# Reading a minibinder's interface with Ehrlichia chaffeensis ribonuclease H

The target is ribonuclease H from Ehrlichia chaffeensis: MKDELNKVVIYTDGACSGNPGPGGWAAVLLFDDNEKTICGNDSDTTNNRMELTAVIEALKLLKVAYNVDLYTDSVYVKDGITLWIRKWKVNGWKTANKMPVKNLELWLELDSLANFHKVTWYWVRAHVGDLYNQKADMLARSQIVR

The starting design is a helical minibinder of 76 residues: QHLTAAERNAREIQDLLRRLRRRAPTNATAARLLPRVEEIARKFPPGSSISELRDEASRRFSSDDMEFLHDVLDSP

Structure prediction before any mutation:
Amino acid sequence: MKDELNKVVIYTDGACSGNPGPGGWAAVLLFDDNEKTICGNDSDTTNNRMELTAVIEALKLLKVAYNVDLYTDSVYVKDGITLWIRKWKVNGWKTANKMPVKNLELWLELDSLANFHKVTWYWVRAHVGDLYNQKADMLARSQIVR
Amino acid sequence: QHLTAAERNAREIQDLLRRLRRRAPTNATAARLLPRVEEIARKFPPGSSISELRDEASRRFSSDDMEFLHDVLDSP
Repeated sequence: MKDELNKVVIYTDGACSGNPGPGGWAAVLLFDDNEKTICGNDSDTTNNRMELTAVIEALKLLKVAYNVDLYTDSVYVKDGITLWIRKWKVNGWKTANKMPVKNLELWLELDSLANFHKVTWYWVRAHVGDLYNQKADMLARSQIVR
Repeated sequence: QHLTAAERNAREIQDLLRRLRRRAPTNATAARLLPRVEEIARKFPPGSSISELRDEASRRFSSDDMEFLHDVLDSP
């Protein structure tokens, strides 16, 4: 299965001026033959929502299943994918304090997309610049409308 | 207004502390976590290594604690 799917490398980033406040998101997708970028904004959002949106929009762009290598520096996305989603699916999507999970609609969509594709997650550190991670950061920031 | 990564991280920590202090009188989890976040903020002043801060936070906070802290940052 993994070796039969086309491959793509994706770099995502989100940014927000204030929290909440105006935000932007971006993704850079690297296919064998070309590079594609996508981006957008939201006038009243949070950094975590923009980080999630960037990943979601990048995966939604792929209309058939891919082997995806996805790079993000978002601890929020990392913790959700590696730890929280498994607990949430069992407990009815409630936090440890029994409150509704924040950003539930985005997490549900991300989970669905991550199961449709074969995603390998790469957690990059802040300040350790990959060229494409820097590009995604600049694009996300450029989308913020003040 | 453009902020460096270090400036953004410092502002986020101070924002988190403000939100925790507001909640601590009526929220037991906020009250428990507040002094621990204060210790992190003192150990990692502005200009500190973000990777070392993240490593220390992962040692001090459980998955459930991190979930709560993120929820606090995303709430008014």

The site on the target mixes several kinds of chemistry. Its helices supply nonpolar and aromatic side chains (Val75, Tyr76, Trp84, Trp88), and a strand adds Trp123. The polar residues include Asn19, Thr46 and Asn48, and the charged ones include Asp73, Asp79, Lys87, Lys102, Arg125 and Arg141.

All structures and effects on binding here are computed, not measured. Each variant changes the binder and is compared with the incumbent, the best design so far. At first that is the starting design, which cannot be placed reliably on the target.

## 1. L73Q

Under L73Q, the interface is predicted to become neither stronger nor weaker. The change swaps a nonpolar leucine in the binder's fourth helix for a polar amide. Neither version has a dependable bound position, so there are no contacts to compare. The starting design remains the incumbent.

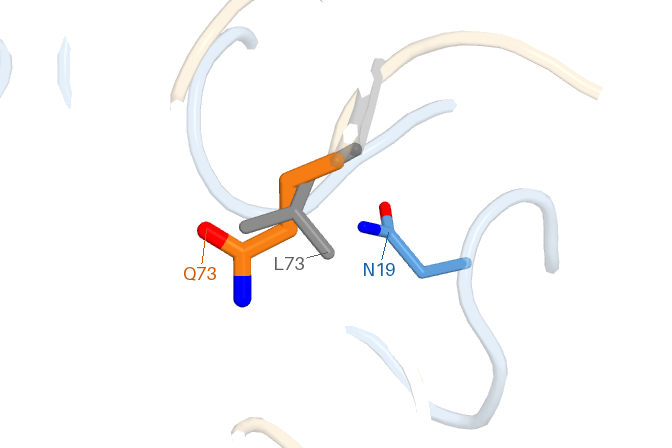
L73Q beside target Asn19, with the old side chain in gray, the new one in orange and the target's residues in blue. Each close-up shows one of several predicted models, with close polar atoms joined by dashes; the text follows the consensus of the predictions, so the two can differ.

## 2. S75A

So here's the deal with S75A: it is expected to bind worse. Binder Ser75 sits in the loop at the end of the chain, and alanine removes its hydroxyl. With the docking uncertain before and after, the loss can't be tied to any particular hydrogen bond. Serine stays.

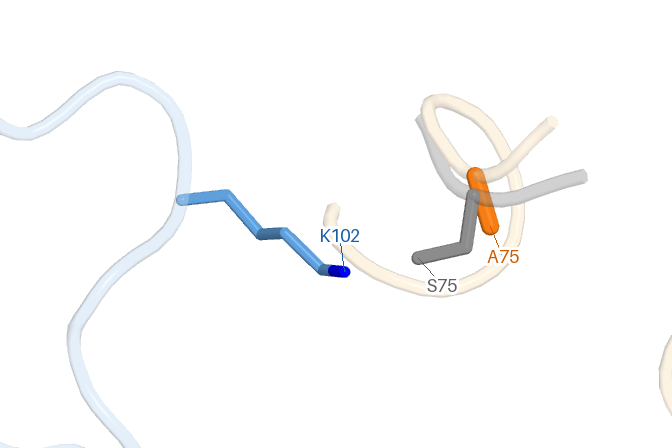
S75A, shown with target Lys102.

## 3. E67P

For E67P, the computed result is a regression from the incumbent. Binder Glu67 lies in helix 4. Proline lacks the backbone NH that helical hydrogen bonding needs, so a distorted helix is a plausible cause, although there is no trustworthy complex to check that against. The change is dropped.

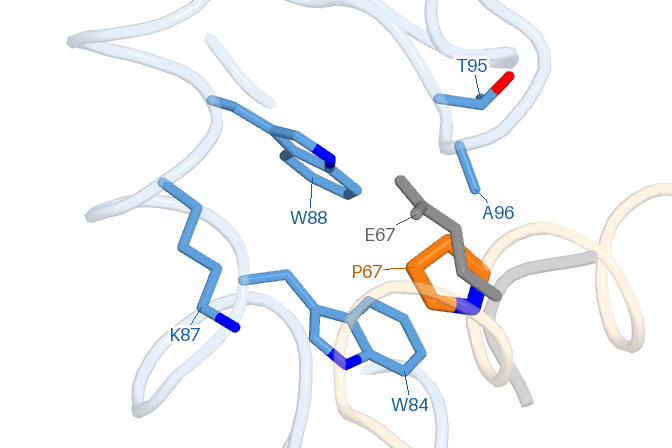
E67P with target Trp84, Lys87, Trp88, Thr95 and Ala96.

## 4. D15F

With D15F in place, the target is predicted to be engaged about as well as by the incumbent. An acidic side chain in binder helix 1 becomes an aromatic ring, but the extra nonpolar surface does not give the binder a definite place on the target. Asp15 is retained.

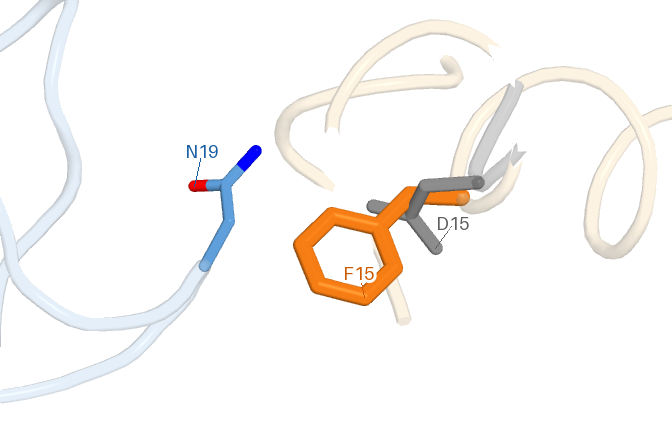
D15F, shown with target Asn19.

## 5. Q1E

Under Q1E, the modelled interface keeps about the same strength. The binder's first residue, in a loop, trades an amide for a similarly shaped carboxylate. The binding mode remains unresolved, and the change is not carried forward.

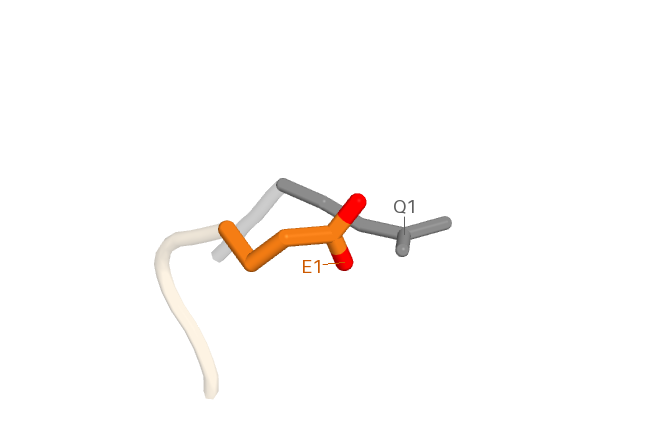
Q1E, with no target residue close enough to be drawn.

## 6. H70L

The H70L variant is predicted to bind the target worse. Leucine suits a helix such as the binder's fourth, but it has neither the flat ring nor the hydrogen-bonding nitrogens of histidine. Either could matter, and without a reliable complex there is no telling which. His70 stays.

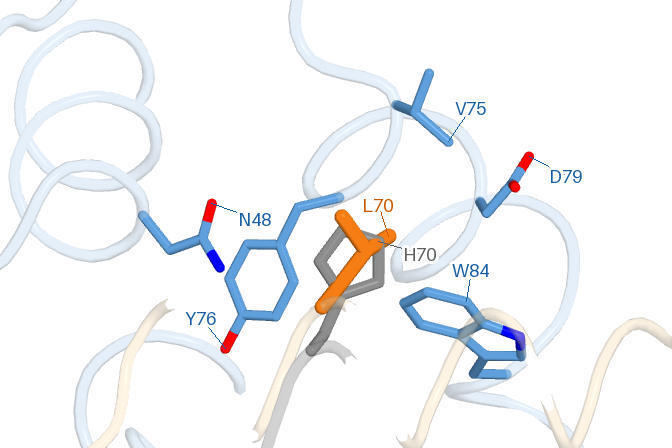
H70L among target Asn48, Val75, Tyr76, Asp79 and Trp84.

## 7. A6Q

For A6Q, the prediction is essentially no change from the incumbent. A methyl group in binder helix 1 gives way to a longer, polar side chain. Both residues are comfortable in helices, and neither design docks convincingly. Ala6 is kept.

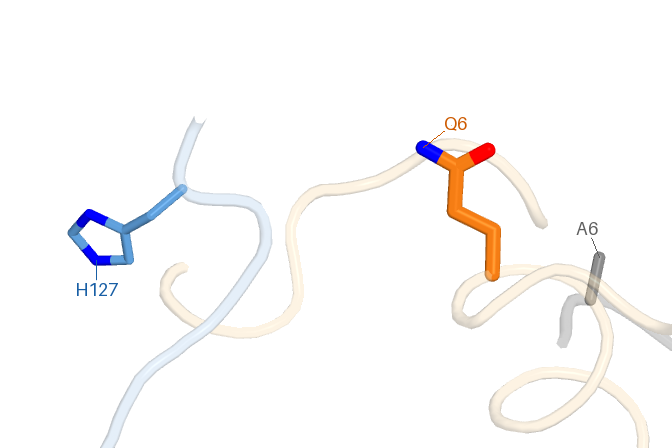
A6Q, shown with target His127.

## 8. I50V

With I50V in place, the binder is expected to engage the target about as well as before. The change trims one carbon from a branched nonpolar side chain in binder helix 3. Placement on the target is still uncertain, and the starting design remains the incumbent.

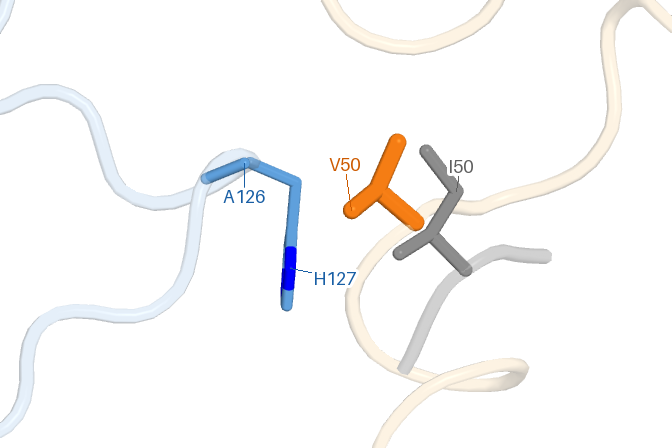
I50V with target Ala126 and His127.

## 9. E67I

Under E67I, the interface is predicted to become stronger. The binder now takes a well-defined position, with Ile67 in helix 4 resting against target Trp84 and Trp88.

Those indole rings offer a broad nonpolar surface, which probably suits a branched hydrocarbon better than a carboxylate that would have to shed water to sit there. Removing the charge is apparently not enough, since proline did that too and fared worse. The position seems to need a nonpolar side chain that also preserves the helix. E67I becomes the incumbent.

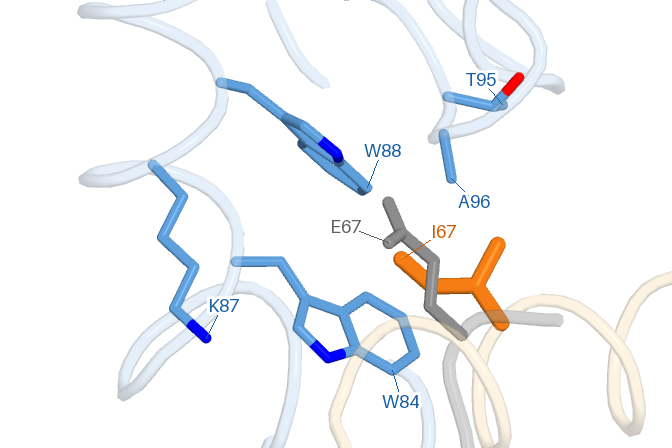
E67I with target Trp84, Lys87, Trp88, Thr95 and Ala96.

## 10. H70W

Here's the deal with H70W: predicted binding is worse. In the incumbent, binder His70 lies against target Tyr76 and Trp84. Tryptophan keeps both partners and also reaches Asn48 and Val75, while binder Ser75 gains a hydrogen bond to target Lys102.

The added contacts don't explain the decline. Since leucine also lost here, one reading is that this spot prefers histidine's compact, polar ring to a more hydrophobic side chain. His70 is retained.

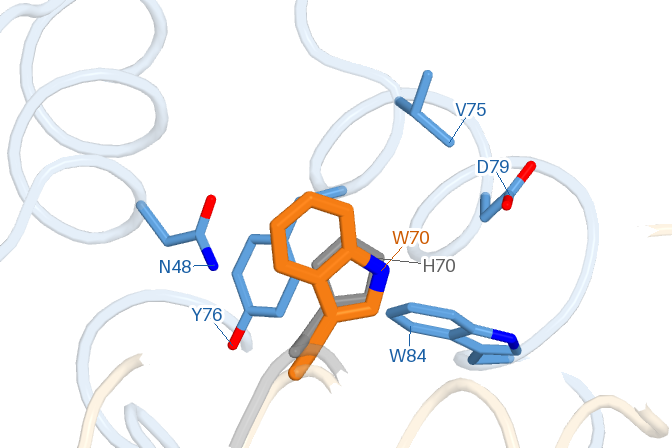
H70W among target Asn48, Val75, Tyr76, Asp79 and Trp84.

## 11. H70W+D71Q

For H70W+D71Q, the computed result is a large regression. Before these neighboring changes in helix 4, binder His70 touches target Tyr76 and Trp84, and binder Asp71 lies against target Lys102. Afterward, the binder can no longer be placed with confidence.

H70W alone was less damaging, which suggests that Asp71 contributes, perhaps by holding a negative charge near the lysine. D71Q is not tested alone, so its cost may depend on the tryptophan beside it. Neither change is kept.

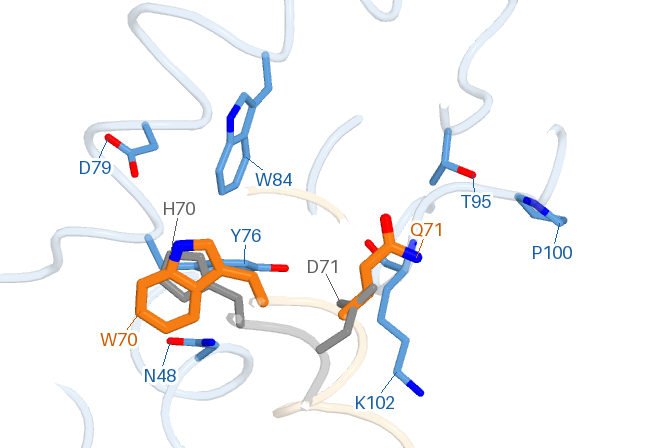
H70W+D71Q with target residues including Asn48, Tyr76, Trp84 and Lys102.

## 12. R54M

With R54M in place, the target is predicted to be engaged far better than by the incumbent. Position 54, in binder helix 3, contacts target Val75 as either arginine or methionine. Valine offers nothing to a charged guanidinium group, so a flexible, nonpolar methionine is probably the better match.

Binder His70 also gains a hydrogen bond to target Asn48, so some of the benefit may come from a small adjustment of the wider interface. The incumbent is now E67I+R54M.

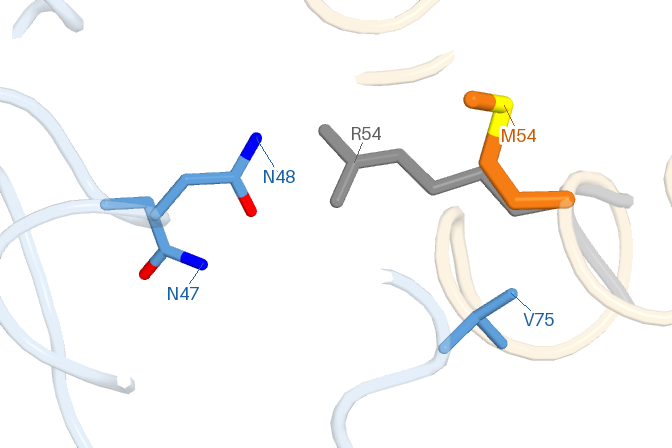
R54M with target Asn47, Asn48 and Val75.

## 13. L73Q

Under L73Q, made this time on E67I+R54M, the modelled interface becomes stronger. Binder residue 73 hydrogen-bonds to target Asn19 through its backbone with either side chain, and the bond from binder His70 to target Asn48 is lost.

These contacts don't account for the gain, though glutamine may be more at ease than leucine beside a polar loop. The same change was neutral in the starting design, so its value depends on the rest of the binder. It is carried forward.

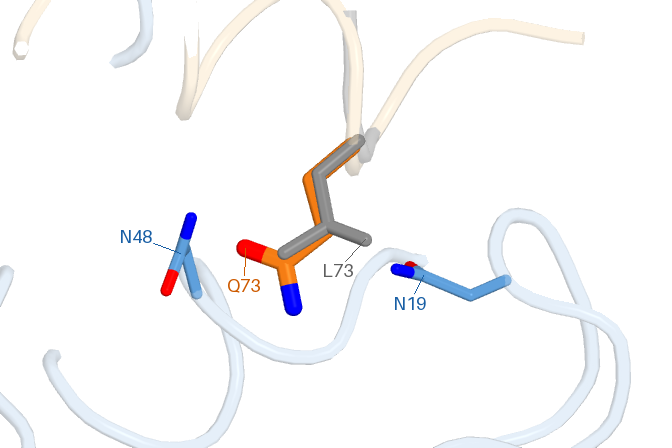
L73Q with target Asn19 and Asn48.

## 14. F44L

The F44L variant is expected to bind about the same. Position 44 sits in a binder loop, and neither phenylalanine nor leucine makes lasting contact with the target. A neutral result is reasonable for a nonpolar swap outside the interface. Phe44 stays.

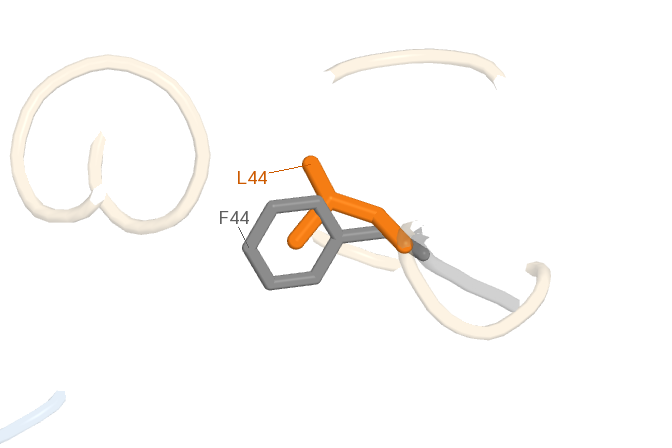
F44L, with no target residue near enough to appear.

## 15. D55G

For D55G, predicted binding is level with the incumbent. Binder Asp55, in helix 3, forms a salt bridge with target Lys78, whereas glycine only grazes target Val75.

The salt bridge therefore seems to be worth little overall, as is common when both charges could otherwise be well solvated. Glycine brings no advantage either, so the incumbent stands.

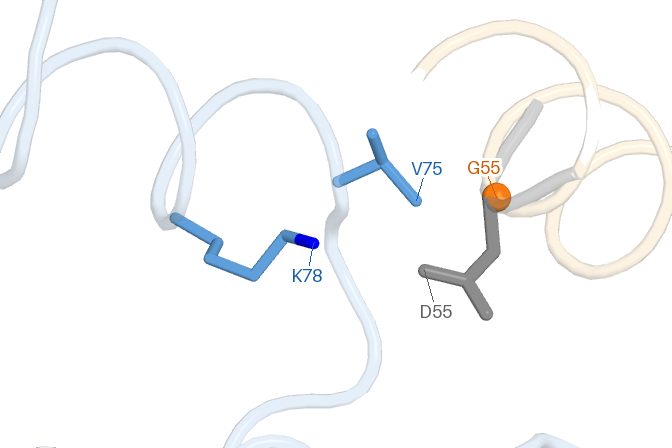
D55G with target Val75 and Lys78.

## 16. R8W

With R8W in place, computed engagement of the target is about equal to the incumbent's. Binder Arg8, in helix 1, lies against target Arg141, bringing two positive charges together. Tryptophan removes that pairing and spreads across target Cys16, Ser17, Arg141 and Ile144.

Elsewhere, binder His70 picks up contact with target Val75, but binder Ser51 loses its hydrogen bond to the backbone of target Asp73. The gains and the loss may cancel. Arg8 is retained.

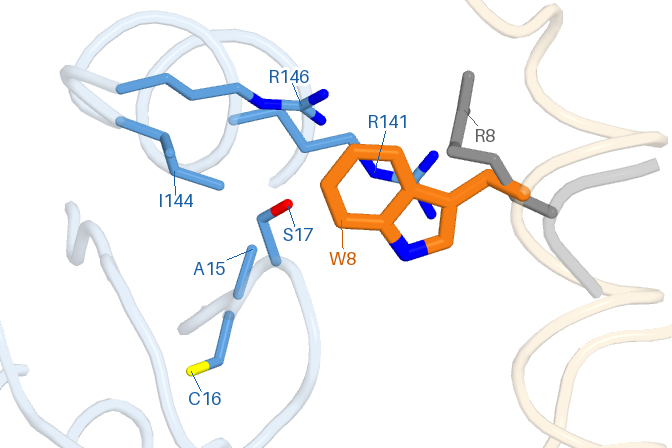
R8W with target residues including Cys16, Ser17, Arg141 and Ile144.

## 17. R19K+D55A

Under R19K+D55A, the interface is predicted to become stronger. In binder helix 1, Lys19 keeps arginine's positive charge and its hydrogen bond to the backbone of target Asn19. In helix 3, Ala55 gives up the salt bridge to target Lys78 and settles against target Trp123. Binder Glu52 also gains packing against target Arg125, as does binder His70 against target Val75.

Alanine favors helices and offers the indole a methyl group, which could explain the contrast with glycine. Neither change is tested alone, however, so the credit belongs to the pair. Both are kept.

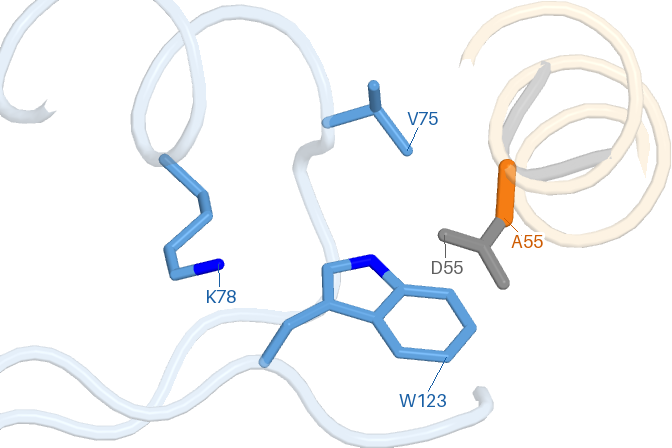
D55A with target Val75, Lys78 and Trp123.

## The resulting design and what the target wants

The best design overall is R19K+R54M+D55A+E67I+L73Q: QHLTAAERNAREIQDLLRKLRRRAPTNATAARLLPRVEEIARKFPPGSSISELMAEASRRFSSDDMIFLHDVQDSP

It is predicted to bind far better than the starting design, and its interface is modelled with confidence.

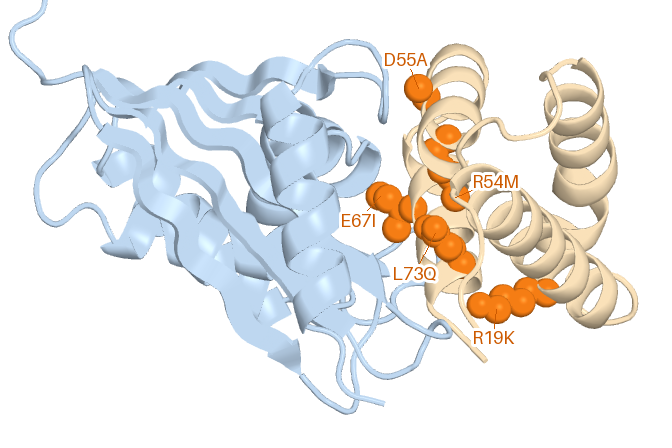
The whole final complex, with the target in pale blue, the binder in pale orange and the side chains that differ from the start as orange spheres.

The predictions favor an interface carried mainly by binder helices 3 and 4, with nonpolar side chains facing the target's nonpolar ones. The clearest cases are Met54 against target Val75 and Ile67 against target Trp84 and Trp88, each replacing a charged residue. A small side chain, Ala55, also appears to suit target Trp123, though that evidence comes only together with binder Lys19. At binder position 70, histidine is preferred to both replacements tried, and it rests against target Val75, Tyr76 and Trp84.

Around these contacts, the favored design is polar. In helix 3, Ser51 hydrogen-bonds to the backbone of target Asp73, Glu52 forms a salt bridge with target Arg125, and Ser58 hydrogen-bonds to target Asp79. In helix 4, Asp64 pairs with target Lys87, Asp71 lies against target Lys102, and Asp74 hydrogen-bonds to target Asn19, Thr46 and Asn48. Most of these were never varied, so their individual worth is unknown. Glutamine is favored over leucine at binder position 73 once Met54 and Ile67 are present.

The predictions argue against proline at binder position 67, leucine or tryptophan at 70, alanine at 75 (at least in the starting design), and especially H70W combined with D71Q. They also give no reason to add bulk just to touch more of the target, since tryptophan at binder position 8 or 70 widens the contact without improving predicted binding.